Designing a minibinder against Hymenobacter shikimate kinase

The target is shikimate kinase from Hymenobacter, with the sequence: MASEPELQRLYLIGMPGAGKTTLGRGLAVAYELPFLDLDEEIVRREGRSVADIFAAEGEDYFRAREAATLREVQQQPGRFVLATGGGTPCFHHNLEALLADGPVLYLEVPVVKLAARILAAAAQRPLLAGLPDRAALISRLDETLRHRTRFYDRAPLRCTADACSVENVRRLLAQYLSLA

The starting binder is: MDDLLDYLEYFKRKIPERNPEKLRRLMFLMIERIFDFFEGEPESSEEADKLLEQIFELMREADSAYKELKREEEQ

Here is the predicted structure of the unmutated complex.
């Protein structure tokens, strides 16, 4: 019986605002897999919000807990689609851990589109209209991406902006899994 | 709401430390939290929007401090 290769685990990486959660939930539904969010898994284990963790312990502690939580999720049996935080691949050899455990999809969204998403969301709210300046936002996003590109570019799969749809990603994954 | 207050407290504490690398990472974290807010819970109150306004202002302060420290390094 020839059957199509089944997706076991899928990891999503990319800049904040790239749509990892939205796409990840859609893919999880399409593949009939549980959807996991790494930040939510951290919160479950810590018993407090990410904001509380930062306020009480700081970033280094958070990154260590992020790495430990990722390893715990990977050690347990099960299939899933997992959305990571924007910084997850950049710390504690987490990218290597992701690459070793399943397909990794980079949602590559140009910084001008990311900025437009923030500006559009802010424009819906009178107190936030006009904040921040578009050029300043693009500059900050570009600086972030520059420091993270060497991690994101190692993903074997990527979708770009509008092509980051469930339909297109399923086609990419089918092709990717067939070559294995 | 409580998450925004916690982030504001963290950001306010870290900016005066005047470490360029930490300020750069802090600004990246600020951007991440702004996106998380708009993606996760699009409904807002006037209170939440005022907290977000403060985060945008802190980002400007962090950027200004970062640029000042980089100029000092060049002297």
């Amino acid at each position: 019986m020839a059957s199509e290769p089944e997706l076991q685990r899928l990891y999503l990486i990319g800049m904040p605002g790239a749509g990892k959660t939205t796409l990840g939930r859609g893919l999880a539904v399409a593949y009939e897999l549980p959807f996991l969010d790494l930040d939510e898994e951290i919160v479950r284990r810590e018993g407090r919000s990410v904001a509380d963790i930062f306020a009480a312990e700081g970033e280094d502690y958070f990154r260590a807990r992020e790495a430990a939580t990722l390893r715990e999720v990977q050690q347990q049996p099960g299939r899933f689609v997992l959305a990571t935080g924007g910084g997850t691949p950049c710390f504690h050899h987490n990218l290597e851990a992701l690459l070793a455990d399943g397909p990794v999809l980079y949602l590559e969204v140009p910084v001008v589109k990311l900025a437009a998403r923030i500006l559009a969301a802010a424009a819906q709210r009178p107190l936030l209209a006009g904040l921040p300046d578009r050029a300043a936002l693009i500059s900050r996003l570009d600086e972030t991406l520059r420091h993270r590109t060497r991690f994101y570019d190692r993903a074997p799969l990527r979708c770009t902006a509008d092509a980051c749809s469930v339909e297109n990603v399923r086609r990419l994954l089918a092709q990717y899994l067939s070559l294995a | 709401m409580d998450d925004l207050l916690d982030y504001l407290e963290y950001f306010k504490r870290k900016i005066p430390e005047r470490n360029p690398e930490k300020l750069r990472r802090l600004m990246f974290l600020m951007i991440e939290r702004i996106f998380d807010f708009f993606e996760g819970e699009p409904e807002s109150s006037e209170e939440a929007d005022k907290l977000l306004e403060q985060i945008f202002e802190l980002m400007r302060e962090a950027d200004s401090a970062y640029k000042e420290l980089k100029r000092e390094e060049e002297q």

All structures and binding outcomes here are computed predictions, not measurements.

The first round changes the binder's phenylalanine 35 to tyrosine and aspartate 49 to leucine, and the pair is predicted to impair binding. On helix 2, Tyr35 keeps the target's Pro16, Gly17 and Leu114 but trades Ile118 for Val109. On helix 3, Leu49 still touches the target's Arg125, but gives up the aspartate's salt bridge to it and the packing on Leu127 and Leu128. Leaving that arginine without its acidic partner is a plausible cost, though the two edits cannot be separated. Neither is kept.

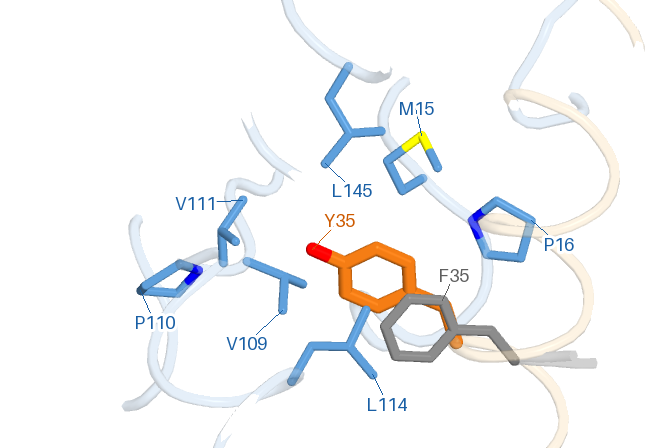
Phenylalanine 35 to tyrosine near the target's Pro16, Val109 and Leu114, with the old side chain gray, the new one orange and target residues blue. Dashes in these pictures mark polar contacts in a single prediction; only those that persist from model to model count as bonds in the text.

Next, arginine 24 to phenylalanine, on binder helix 2, leaves predicted binding about the same. The arginine hydrogen-bonds to the target's His147 and packs against it, whereas the ring lies across Glu143, Thr144 and His147. Broader packing may make up for the lost hydrogen bond. The starting design remains the best design so far.

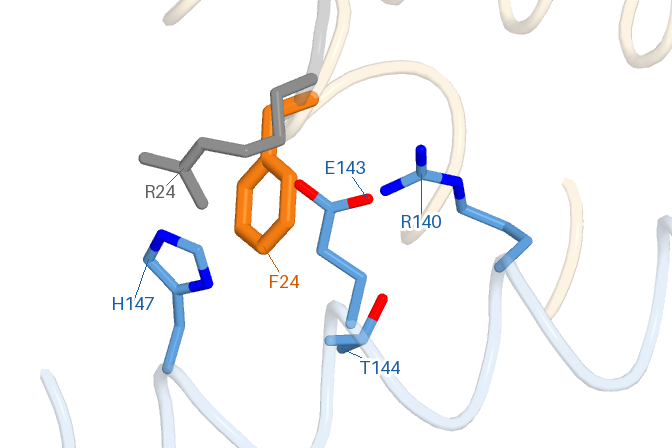
Arginine 24 to phenylalanine, with the target's Glu143, Thr144 and His147.

The third round combines arginine 24 to phenylalanine with lysine 50 to glutamate, and predicted binding again holds level. The binder's Phe24 finds the same three target residues. Position 50, on helix 3, only grazes the target's Leu127 with either side chain, which probably explains why reversing its charge matters so little. Both edits are dropped.

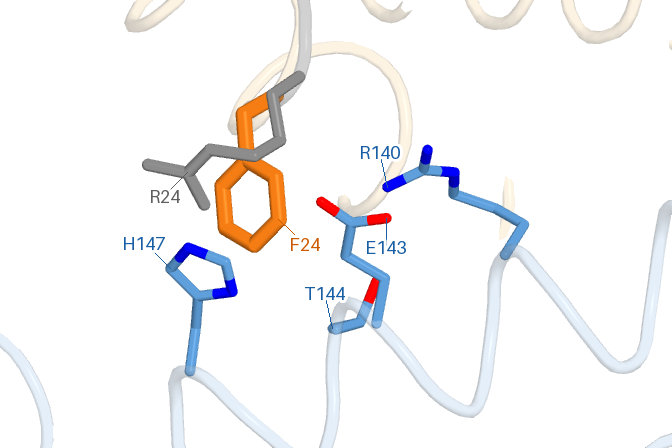
Arginine 24 to phenylalanine beside the target's Arg140, Glu143, Thr144 and His147.

Changing glutamate 46 to phenylalanine, on binder helix 3, makes no real difference to predicted binding. Both side chains pack on the target's Leu127. An aromatic ring would seem the more natural neighbor for a leucine, but it finds no further partner, and the edit is set aside.

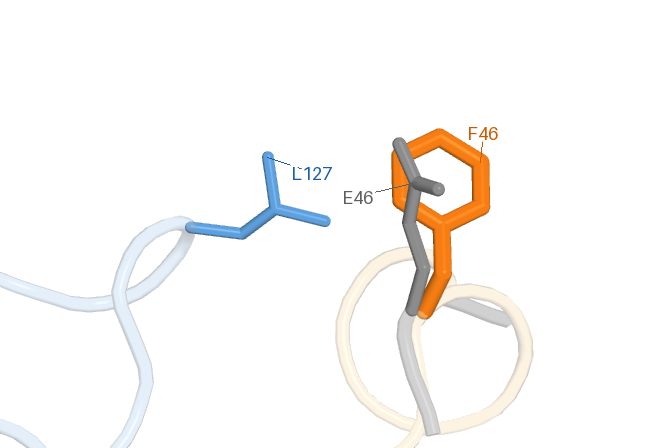
Glutamate 46 to phenylalanine next to the target's Leu127.

In round five, phenylalanine 28 to glutamate is predicted to improve binding greatly. The ring on binder helix 2 rests on the target's Glu143, Thr144 and His147, a polar surface for so hydrophobic a group. The glutamate keeps only Thr144 of those, but forms a salt bridge with the target's Arg148. Matching that charge appears to be worth much more than the lost packing. Glu28 is carried forward in what is now the best design so far.

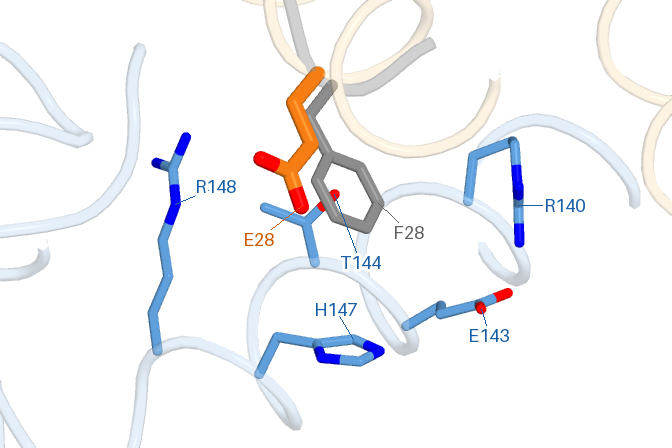
Phenylalanine 28 to glutamate among the target's Glu143, Thr144, His147 and Arg148.

On this new background, glutamate 39 to alanine leaves predicted binding essentially unchanged. The glutamate, on binder helix 2, just brushes the target's Gly17, and the alanine makes no lasting contact. There seems to be little here to lose, and the edit is not adopted.

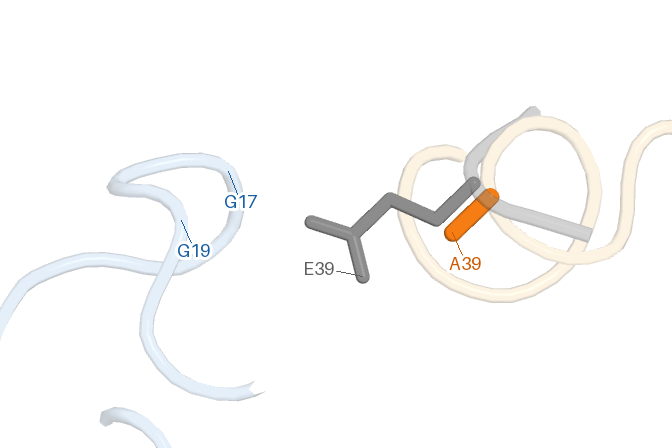
Glutamate 39 to alanine near the target's Gly17 and Gly19.

Aspartate 6 to methionine, made together with phenylalanine 56 to valine, is predicted to impair binding. On binder helix 1, Met6 removes a negative charge from beside the target's Asp52 and packs on both Ala51 and Asp52, which looks harmless. On helix 3, Phe56 spans the target's Leu128, Leu131 and Pro132, and the shorter valine no longer reaches Leu128. Thinner coverage of this hydrophobic patch is the likelier cause, although neither edit is tested alone. Both are discarded.

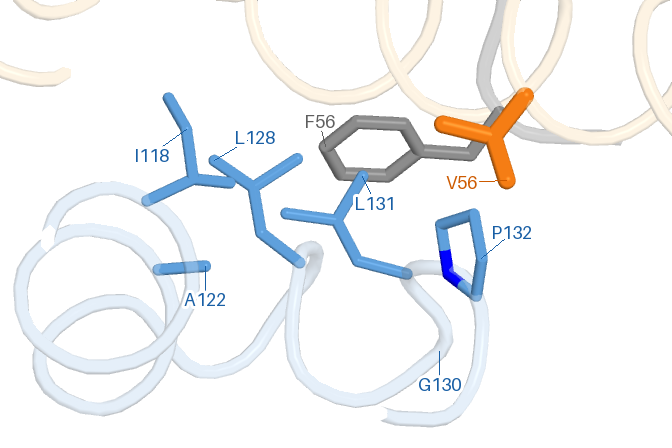
Phenylalanine 56 to valine, with the target's Leu128, Leu131 and Pro132.

Round eight changes aspartate 6 to asparagine, with little effect on predicted binding. The binder's amide replaces the like-charge approach to the target's Asp52 with a hydrogen bond, keeps Ala51 and adds Ala55. The chemistry looks better, so the contacts do not explain the flat result. Asp6 stays.

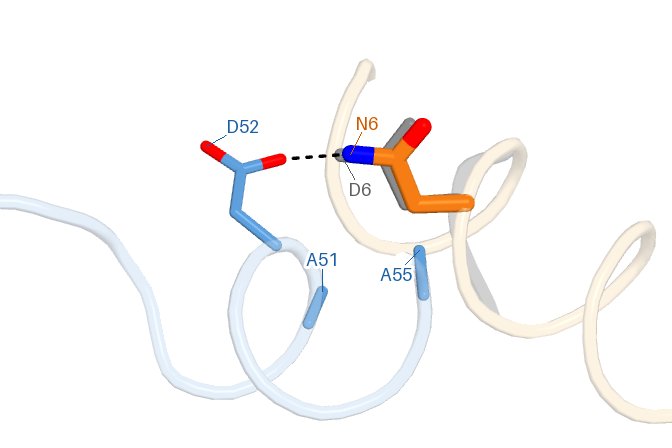
Aspartate 6 to asparagine beside the target's Ala51, Asp52 and Ala55.

Predicted binding is also about the same with lysine 50 to alanine. In the best design so far the binder's lysine packs on the target's Leu127, which the alanine hardly reaches. Together with the earlier glutamate, this suggests that position 50 contributes little, and the lysine is left in place.

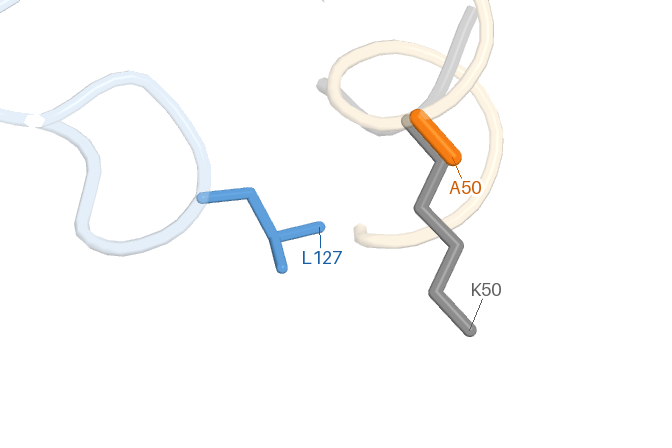
Lysine 50 to alanine next to the target's Leu127.

Round ten changes arginine 24 to serine and methionine 27 to tyrosine, which together are predicted to impair binding severely. The binder's Arg24 by now packs on the target's Glu143 and His147; serine loses both and hydrogen-bonds to Arg140 instead. Tyr27, one turn along helix 2, packs on Arg140 as the methionine does, while the binder's Ile31 slips off that residue. Uncovering His147 and crowding Arg140 could each contribute, and the loss cannot be assigned to one edit. Neither is retained.

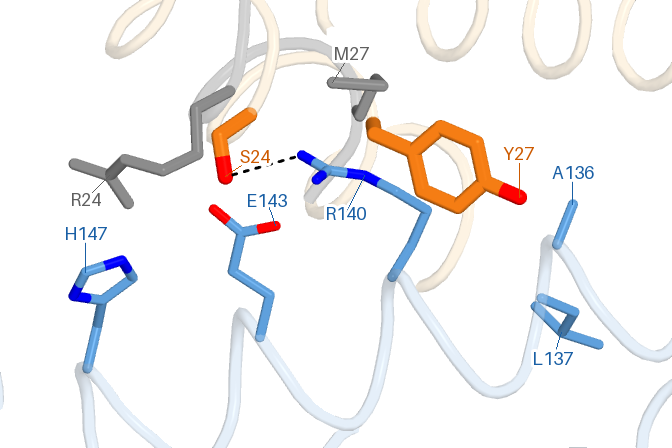
Arginine 24 to serine and methionine 27 to tyrosine, with the target's Arg140, Glu143 and His147.

Aspartate 3 to arginine and isoleucine 31 to tyrosine come next, and they are predicted to impair binding. On binder helix 1, Arg3 keeps the target's Ala51 but loses the aspartate's hydrogen bond to Ser49. On helix 2, Tyr31 keeps the target's Arg140 but leaves Leu141 for Ile118 and Leu137. Farther off, the binder's Phe37 and Pro42 lose contact with the target's Arg125. The larger ring may unsettle how the helix sits, though the missing hydrogen bond could matter too. The best design so far stands.

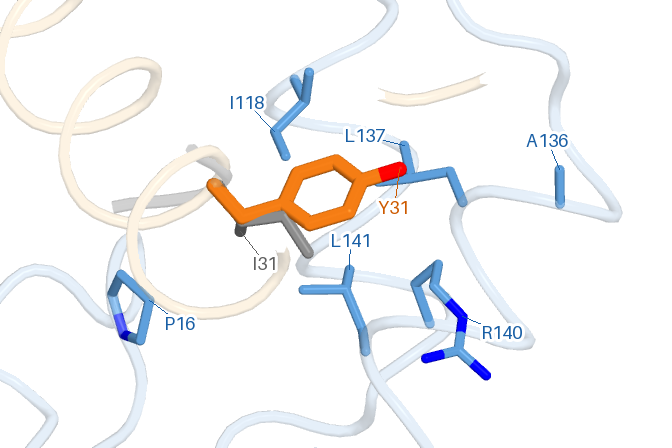
Isoleucine 31 to tyrosine among the target's Ile118, Leu137, Arg140 and Leu141.

In round twelve, arginine 24 to lysine with glutamate 43 to arginine is predicted to impair binding. The binder's Lys24 keeps the positive charge and the contact with the target's Glu143, but loses His147. Arginine and phenylalanine both offer that histidine a flat group, which lysine and serine lack, so shape may count for more than charge here. However, the loop edit also puts a positive charge near the target's Arg125, even though position 43 scarcely touches it before or after. Both edits are dropped.

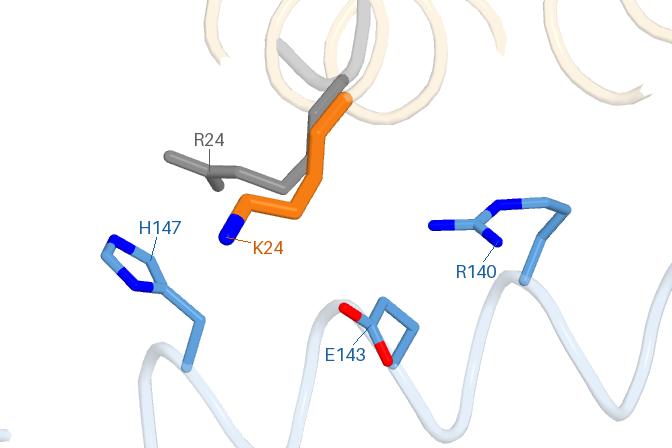
Arginine 24 to lysine near the target's Arg140, Glu143 and His147.

A pairing of tyrosine 10 to asparagine and phenylalanine 56 to leucine is predicted to impair binding sharply. Tyr10, on binder helix 1, lies on the target's Phe54, Ala55 and Gly58, whereas asparagine only skims the first two, and the binder's Tyr7 also loses its hydrogen bond to the backbone of the target's Ala51. Leu56 holds on to the target's Pro132 but lets go of Leu128 and Leu131. Removing a ring from each of two separate patches probably explains the size of the loss. Both aromatics stay.

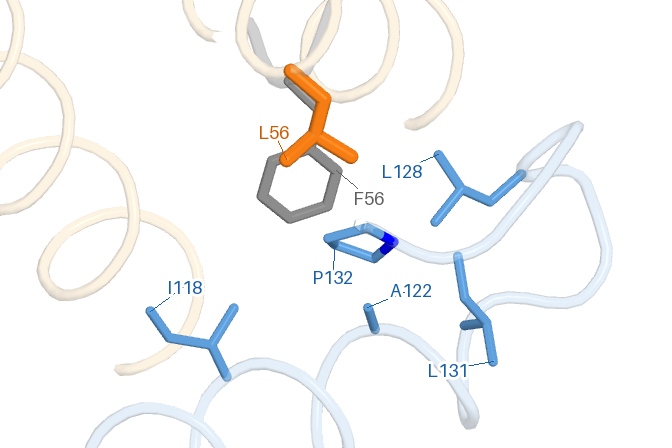
Phenylalanine 56 to leucine, with the target's Leu128, Leu131 and Pro132.

Reversing a charge with glutamate 28 to arginine is predicted to impair binding. The binder's Arg28 keeps the target's Thr144, adds His147 and forms a salt bridge with Glu143, but it now faces Arg148 with a like charge. The binder's Tyr66 also loses its hydrogen bond to Glu143. The new salt bridge apparently does not compensate, which supports Arg148 as the partner that matters. Glu28 remains.

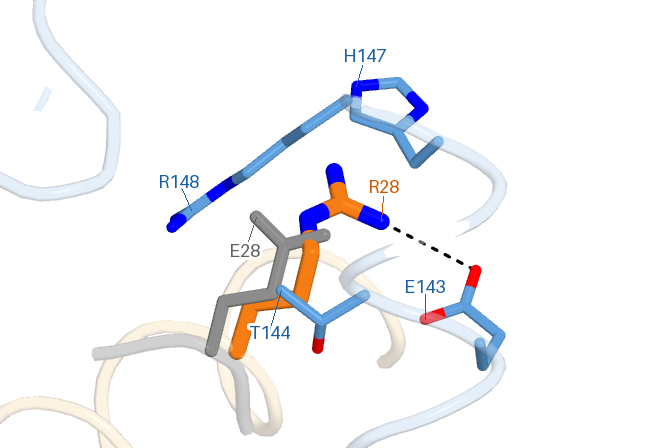
Glutamate 28 to arginine among the target's Glu143, Thr144, His147 and Arg148.

Round fifteen changes phenylalanine 35 to threonine and glutamate 41 to asparagine, and the pair is predicted to improve binding. The binder's Thr35 retains the target's Pro16 and gives up Gly17, Leu114 and Ile118. In the following loop, Glu41 has no steady contact, but Asn41 hydrogen-bonds through its backbone to the target's Arg125. The binder's Ser44 also settles on Arg125, and its Glu32 gains a hydrogen bond to the backbone of the target's Gly86. A smaller residue at 35 may let the helix and loop reseat, though neither edit can be credited alone. Both are kept.

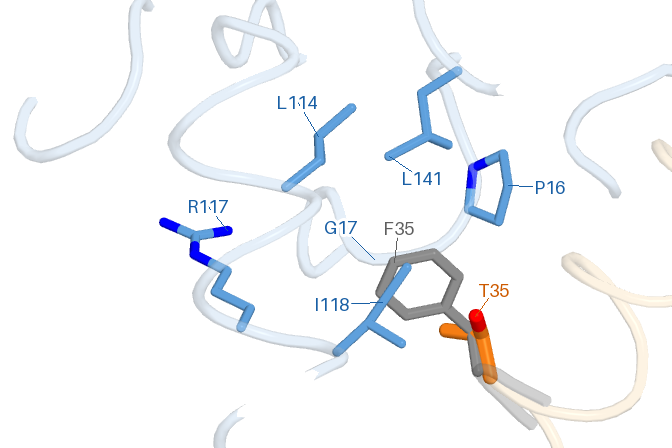
Phenylalanine 35 to threonine near the target's Pro16, Gly17, Leu114 and Ile118.

This is the best design overall, carrying Glu28, Thr35 and Asn41. It is predicted to bind far better than the starting design, with a confidently modelled interface, and its sequence is: MDDLLDYLEYFKRKIPERNPEKLRRLMELMIERITDFFEGNPESSEEADKLLEQIFELMREADSAYKELKREEEQ

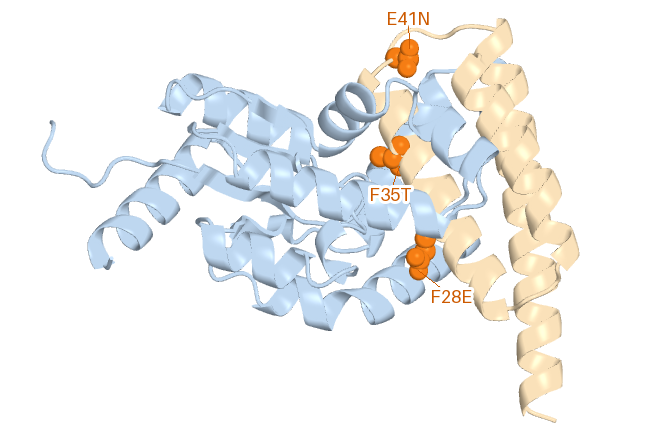
The final complex, with the target pale blue, the binder pale orange and the side chains that differ from the start as orange spheres.

The predictions favor, most clearly, an acid at binder position 28 facing the target's Arg148, ahead of either phenylalanine or arginine. Nearby, they favor a large, flat side chain at binder position 24 against the target's His147, and the existing Met27 and Ile31 along its Arg140 and Leu141. Binder Asp49 and the backbone at 41 engage the target's Arg125, and threonine suffices at binder position 35 when accompanied by Asn41.

Aromatic rings are favored at binder position 10, over the target's Phe54 and Gly58, and at 56, over its Leu128, Leu131 and Pro132, although that evidence comes from paired edits. With the same caveat, the changes to avoid are shrinking those rings, putting serine or lysine at binder position 24, introducing tyrosine at 27, 31 or 35, and removing the acid at 3 or 49. Asparagine at binder position 6 and the edits tried at 39, 46 and 50 make little difference to predicted binding.